# Reshaping a minibinder for a bacterial 4Fe-4S dicluster protein

Let's begin on the surface that the binder covers. Our target is a bacterial 4Fe-4S dicluster domain-containing protein. At the middle of the site, loops and short helices present small and nonpolar side chains: valine, cysteine, alanine, isoleucine and proline. To one side, strands add methionine, leucine and more isoleucine, and around these patches lie polar and charged residues.

Here is the target: MSDVRYGMAIDAQTCVGCAACVIGCKTENDTAPDYSRDWIYTLLEGEYPNIRMAIRSERCNHCRDAPCVTVCPTGSSHYGPGGSVQVNPDKCSGCKACITACPYDARHIDPRSGVADKCTFCMHRLESGIPTTSCQEICPTQSIYFGDLNDPNSQISRVLATREAHVLKPDAGTTPKHFYLR

And here is the starting design, a 94-residue minibinder with four helices: STPFDQQIRALRRRIELFERMRREFPGFELIEMNLPILRFILRFLRERAREIRSPRSIRLRDLRNAIRELRQDPEHQRMVEELRELYEEEDRRQ

Predicted complex (target, then binder):
């Protein structure tokens, strides 16, 4: 029936590191005050006059071969719609195995509930008929693409076909569905 | 303190870093393009700092409207196009 495969791509060339995506995500998802589901990575490399700066928005990579799902003893961490990685809070024991297993440090324990928390690809918006994530909608430079990787006409599929793209930690064997455009 | 204190502090540090780099490394054009957007977001948060007691205190509609207005600004649109063009030229040289 449906073979939707959700993914996200970040245009690292136009991301300016303003953290609007972080603000939008925290507002949309009412995250704990000291915690965020996404963040800005900044790296400064090189020596004057050849200084390079890397700026990118990061979050859970919603991996096809997700170690957080494999290690979860209760099935709380699981594959949801479109192959997204989700947390069922009713099944989460708070054991933190998923936090240890994630090579991207993309999850935390919400101190209010005691359960794991992370980016959900705003699945509640999709279930309500809204086809965009909050971070995508709020990005001032429109650097965030979200959509169906199996639809060749989707904007995300088009940018991945025409732009050089990479994933974080490709040797970790996680097969991320979150990409970065050069 | 507010639920966005970490974001405000991080954004201020990034602006300070970029302003220092602009002074020390003249002609680093990427910084000139990034700073106005960073300052816009910081101003948005500061204008609401006294009202922010939870993430829900910022109305998503207000943030959405502010971003929509920014995206419609022709100067902003030119800046975003210049960011992409700048990196594309660097990629072609290699």

A script picks the replacements, and each mutant is compared with the best design so far, which we'll call the parent. Every structure and outcome I describe is a computed prediction, and none has been measured.

## 1. L to I at position 60

With L to I at position 60, the binder is predicted to grip the target less well. This residue sits in helix 3, where leucine rests against the target's T27 and I138. Isoleucine keeps those partners, so the contacts alone don't explain the loss. Perhaps moving the branch closer to the backbone suits the helix less well. We keep leucine.

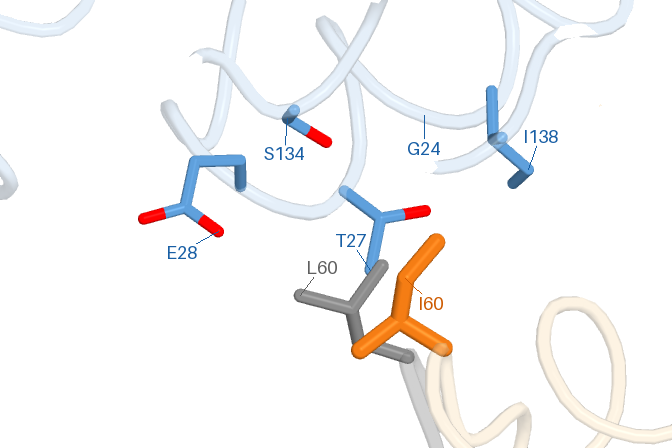
L to I at position 60, with the old side chain in gray, the new one in orange, and target residues including T27, E28 and I138 in blue. The close-ups each come from a single predicted structure, whose polar contacts are dashed; a bond that most other predictions lack is treated as absent in the text.

## 2. I to M at position 67

Our next replacement, I to M at position 67, seems to hurt predicted binding. Further along helix 3, either side chain meets the target's I138 and P140. Elsewhere, binder R71 picks up target P140, while binder I41 loses target A20. My reading is that flexible methionine unsettles a nonpolar cluster that compact isoleucine fits well. The parent stands.

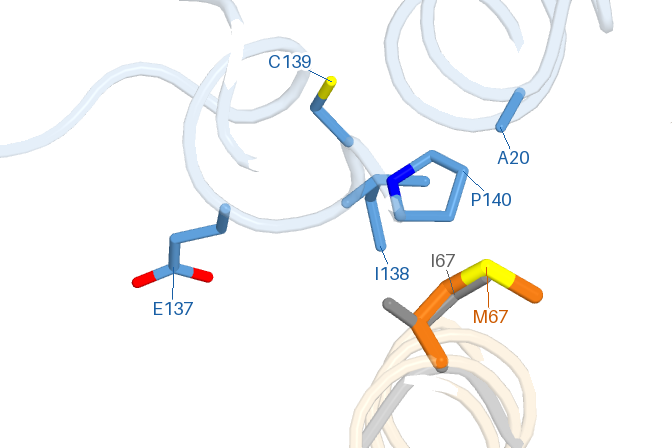
I to M at position 67, beside the target's A20, I138 and P140.

## 3. R to H at position 14

For R to H at position 14, the computed binding outlook is strongly negative. From helix 1, arginine hydrogen-bonds to the target's G17 backbone and to T42, and lies against I40. Histidine still bonds to G17 and sits against it, but loses the strand residues I40 and T42. It is probably too short to span loop and strand, and arginine stays.

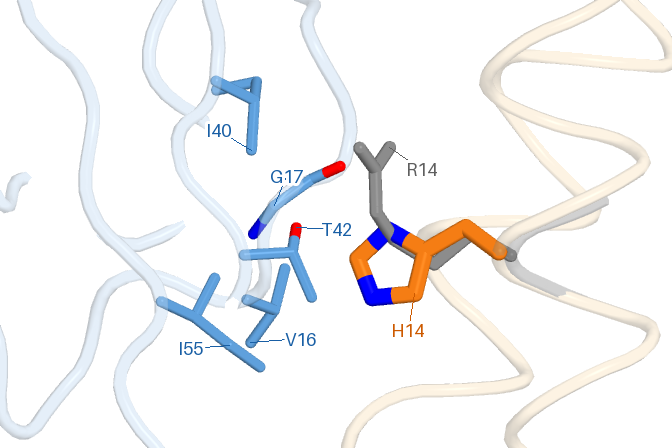
R to H at position 14, with target residues G17, I40 and T42.

## 4. L to F at position 38

With L to F at position 38, we expect a weaker hold on the target. Leucine, in helix 2, nestles against V16 and C18 in a target loop, and so does phenylalanine. The unchanged contacts leave the cause open, though a broad, rigid ring may fit these small residues less neatly. The replacement is dropped.

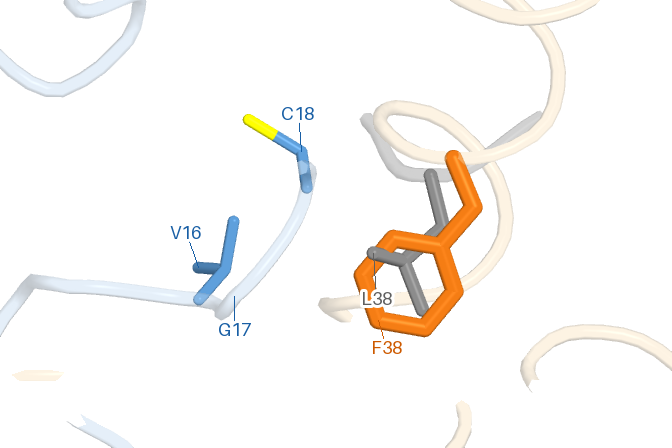
L to F at position 38, next to the target's V16, G17 and C18.

## 5. R to Q at position 84

Changing R to Q at position 84 appears to harm binding in the model. This helix 4 arginine forms a salt bridge with the target's D11 and leans on T14. Glutamine, shorter and uncharged, gives up the bridge and only grazes T14. The lost charge pairing is the likely cost, so we continue with arginine.

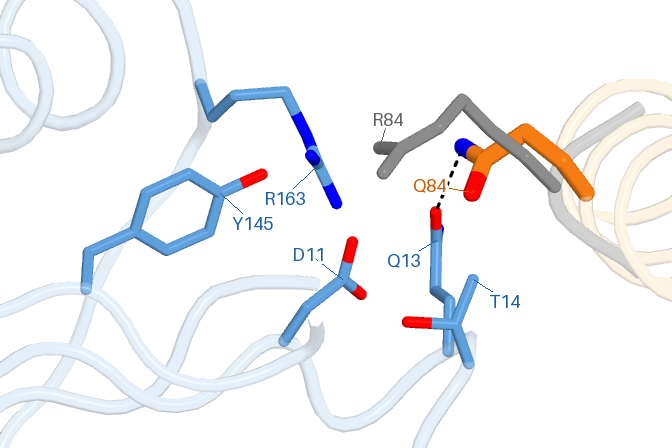
R to Q at position 84, near target residues D11, T14 and R163.

## 6. I to W at position 41

The predicted outlook for I to W at position 41 is much poorer binding. In the parent, this helix 2 isoleucine fits against the target's C18 and A20. With tryptophan, the binder cannot be placed reliably, so I have no new contacts to describe. Plausibly, such a large ring has no room in the middle of the interface. Isoleucine remains.

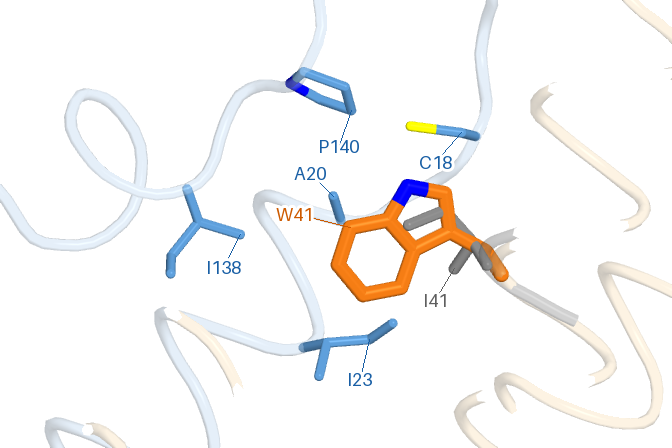
I to W at position 41, among the target's C18, A20, I23 and P140.

## 7. F to Y at position 4

With F to Y at position 4, the modelled grip loosens. Phenylalanine, in the loop before helix 1, lies against I23 and K26 on a target helix. Tyrosine preserves that arrangement and adds a hydrogen bond to target T27, so the contacts don't account for the decline. One possibility is that the bond fails to repay the cost of taking the hydroxyl out of water. We stay with phenylalanine.

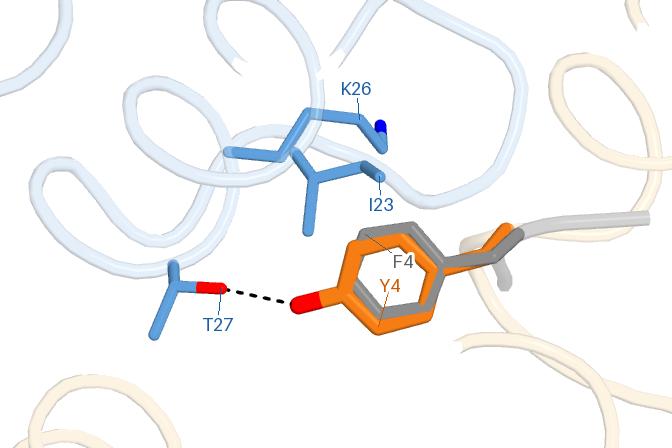
F to Y at position 4, alongside target residues I23, K26 and T27.

## 8. F to I at position 28

Going from F to I at position 28 looks harmful to predicted binding. From the loop after helix 1, phenylalanine covers the target's I51 and M53. Isoleucine reaches only I51, and binder R14 also slips off target I40. The smaller side chain presumably leaves this greasy patch less well covered, and the parent is unchanged.

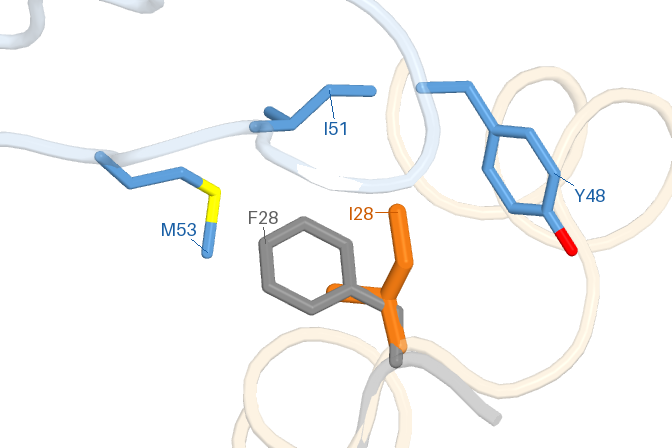
F to I at position 28, with the target's Y48, I51 and M53.

## 9. D to Y at position 91

For D to Y at position 91, the binding forecast is negative. Aspartate, near the end of helix 4, just brushes the target's Q13 and R182, while tyrosine finds no lasting partner. Such faint contacts explain little, although losing a negative charge near a target arginine might matter. We retain aspartate.

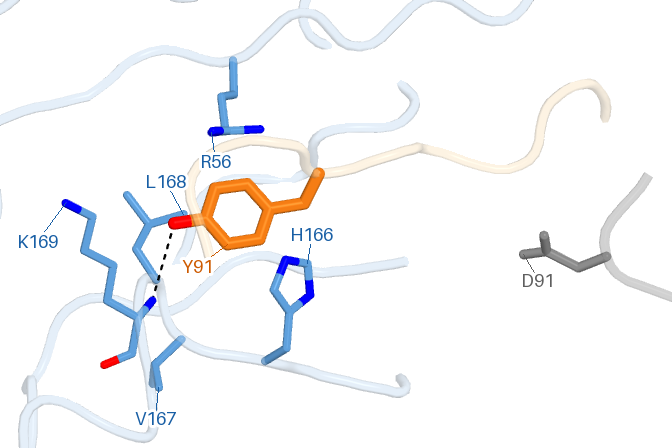
D to Y at position 91, with the old binder laid onto the new pose and target residues R56, H166, L168 and K169 drawn.

## 10. N to D at position 34

With N to D at position 34, the binder is expected to hold the target less firmly. Either residue touches target V16 from helix 2. Meanwhile binder R14 settles against target G17, and binder F28 parts from target M53. Since the shape hardly changes, I suspect the cost lies in putting a charge beside nonpolar valine. Asparagine stays.

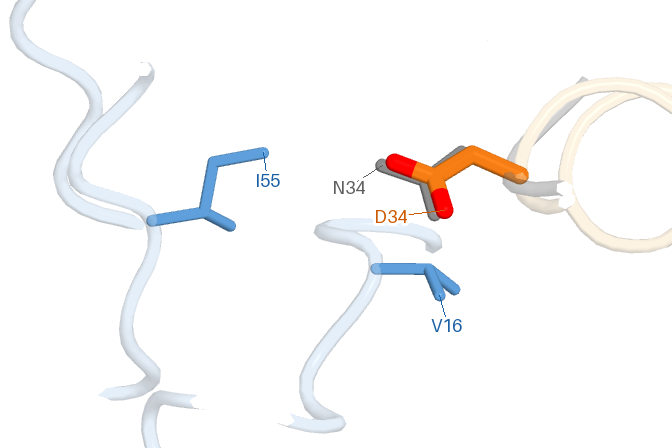
N to D at position 34, close to the target's V16 and I55.

## 11. I to A at position 31

The replacement of I to A at position 31 seems to help predicted binding. This helix 2 isoleucine only skims the target's M53, and alanine has no consistent target contact. The gains come in helix 1, where binder L17 now meets M53 and binder R14 rests against target G17. Trimming a side chain may let its neighbours settle closer. This mutant becomes the parent.

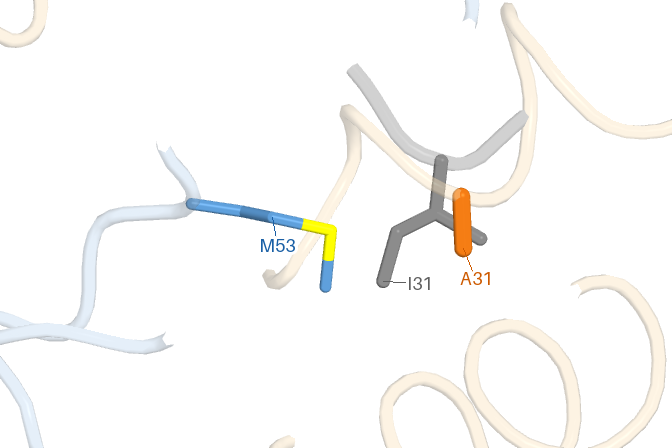
I to A at position 31, shown with target residue M53.

## 12. R to Y at position 71

The computed binding outlook for R to Y at position 71 is sharply negative. From helix 3, arginine hydrogen-bonds to the target backbone at E137 and C139. The tyrosine mutant yields no trustworthy arrangement of the complex, so its contacts are unknown. Arginine can donate to several backbone carbonyls at once, a job tyrosine probably cannot take over. We keep arginine.

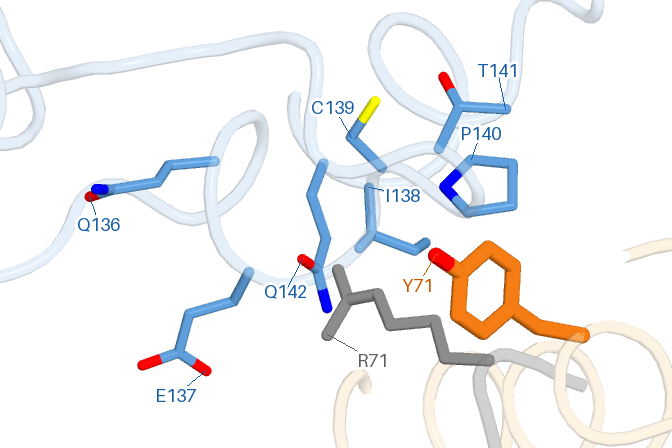
R to Y at position 71, by the target's E137, C139, P140 and Q142.

## 13. R to Y at position 14

With R to Y at position 14, the predicted grip is far weaker. Tyrosine touches the target's G17, T42 and M53, but lacks arginine's hydrogen bond to the G17 backbone and its contact with I40. Binder P55 gains target K26 and D30, yet binder F18 loses target I55 and binder L38 loses target V16.

Recall that histidine keeps the backbone bond and also fares badly. Together, these mutants suggest that the site favors arginine's combination of reach, flexibility and hydrogen bonding. The parent stands.

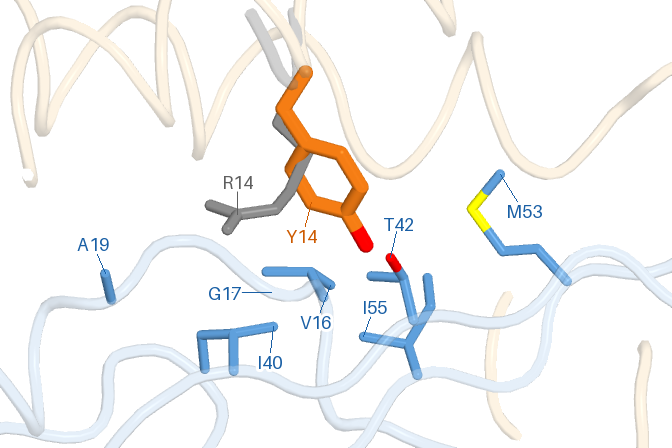
R to Y at position 14, amid target residues G17, I40, T42 and M53.

## 14. L to F at position 63

Changing L to F at position 63 seems to make little difference to modelled binding. Leucine, in helix 3, contacts the target's I23 and I138. Phenylalanine keeps these and adds target A20, while binder P55 gains target K26. There is apparently room for a ring here, but no clear reward for it, so leucine is retained.

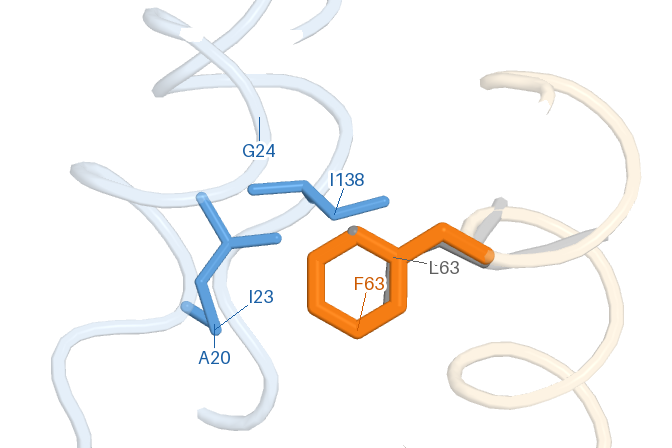
L to F at position 63, with the target's A20, I23 and I138.

## 15. Y to R at position 87

For Y to R at position 87, the predicted binding outlook is positive. Tyrosine, in helix 4, rests on the target's Q13. Arginine does too, and adds a hydrogen bond to the backbone of target M53. It comes near the target's positively charged R52, but binder D91 now forms a salt bridge with that residue. The new polar links plausibly outweigh the repulsion. We carry R87 forward along with A31.

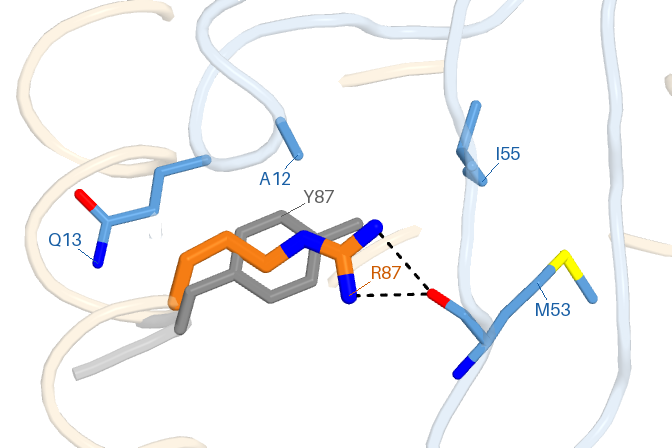
Y to R at position 87, near target residues A12, Q13, M53 and I55.

## 16. M to F at position 21

With M to F at position 21, the computed hold on the target weakens. Methionine, in helix 1, lies against L44 on a target strand. Phenylalanine touches L44 and also target I51, so the contacts offer no obvious reason for the setback. A flexible chain may follow this surface better than a stiff ring. Methionine stays.

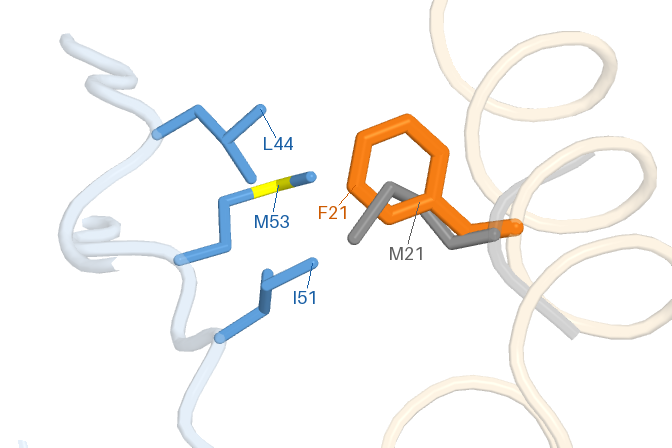
M to F at position 21, beside the target's L44, I51 and M53.

## 17. L to K at position 38

Going from L to K at position 38 appears to damage predicted binding severely. Lysine still touches the target's C18, but trades leucine's nonpolar contact with V16 for a hydrogen bond to its backbone. Binder R14 and N34 lose their bonds to the target backbone at G17 and V16, respectively, and binder R64 leaves target I138. Burying a charge here probably disrupts the neighbourhood. Given the phenylalanine result, both shape and polarity seem to count, and we keep leucine.

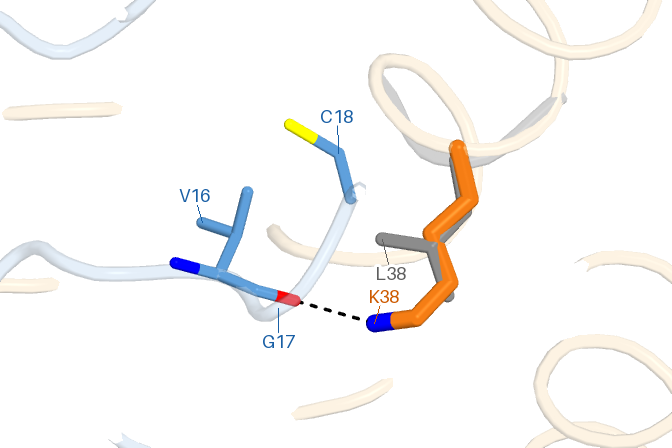
L to K at position 38, with target residues V16, G17 and C18.

## What this target wants from a binder

Our best design carries I to A at position 31 and Y to R at position 87. It is predicted to bind far better than the starting design, and its interface is modelled with confidence.

Here is its sequence: STPFDQQIRALRRRIELFERMRREFPGFELAEMNLPILRFILRFLRERAREIRSPRSIRLRDLRNAIRELRQDPEHQRMVEELRELREEEDRRQ

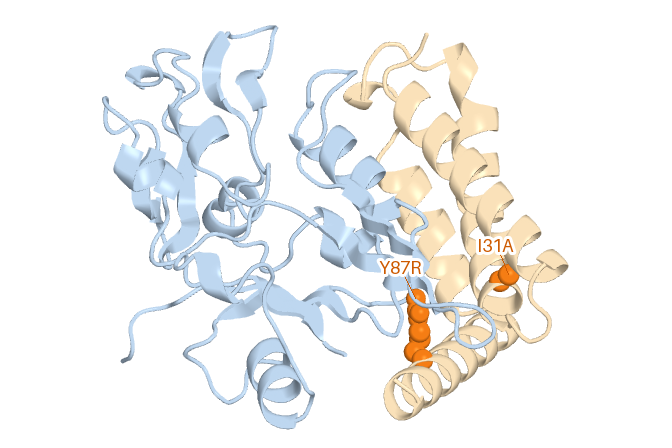
The whole final complex, with the target in pale blue, the binder in pale orange, and the side chains that differ from the start as orange spheres.

At the centre, the predictions favor medium-sized aliphatic side chains: binder L38 and I41 over the target's V16, C18 and A20, binder L60 against target T27, and binder I67 against target I138 and P140. Binder position 63 accepts leucine or phenylalanine. Further out, they prefer phenylalanine at binder positions 4 and 28 and methionine at 21 to the alternatives tried, and small alanine at 31.

Around that nonpolar centre, the predictions favor arginines with specific partners. Binder R14 reaches the target backbone at G17, R71 at E137 and C139, and R87 at M53. Complementary charges complete the picture, with binder R84 opposite target D11 and binder D91 opposite target R52.

They argue most strongly against tryptophan at binder position 41, lysine at 38, and exchanging the arginines at 14 or 71 for rings. They also disfavor a negative charge at 34 and removing the charge at 84 or 91. And avoid judging a replacement by added contacts alone: on this surface, predicted binding seems to depend on whether a side chain's size and polarity suit its surroundings.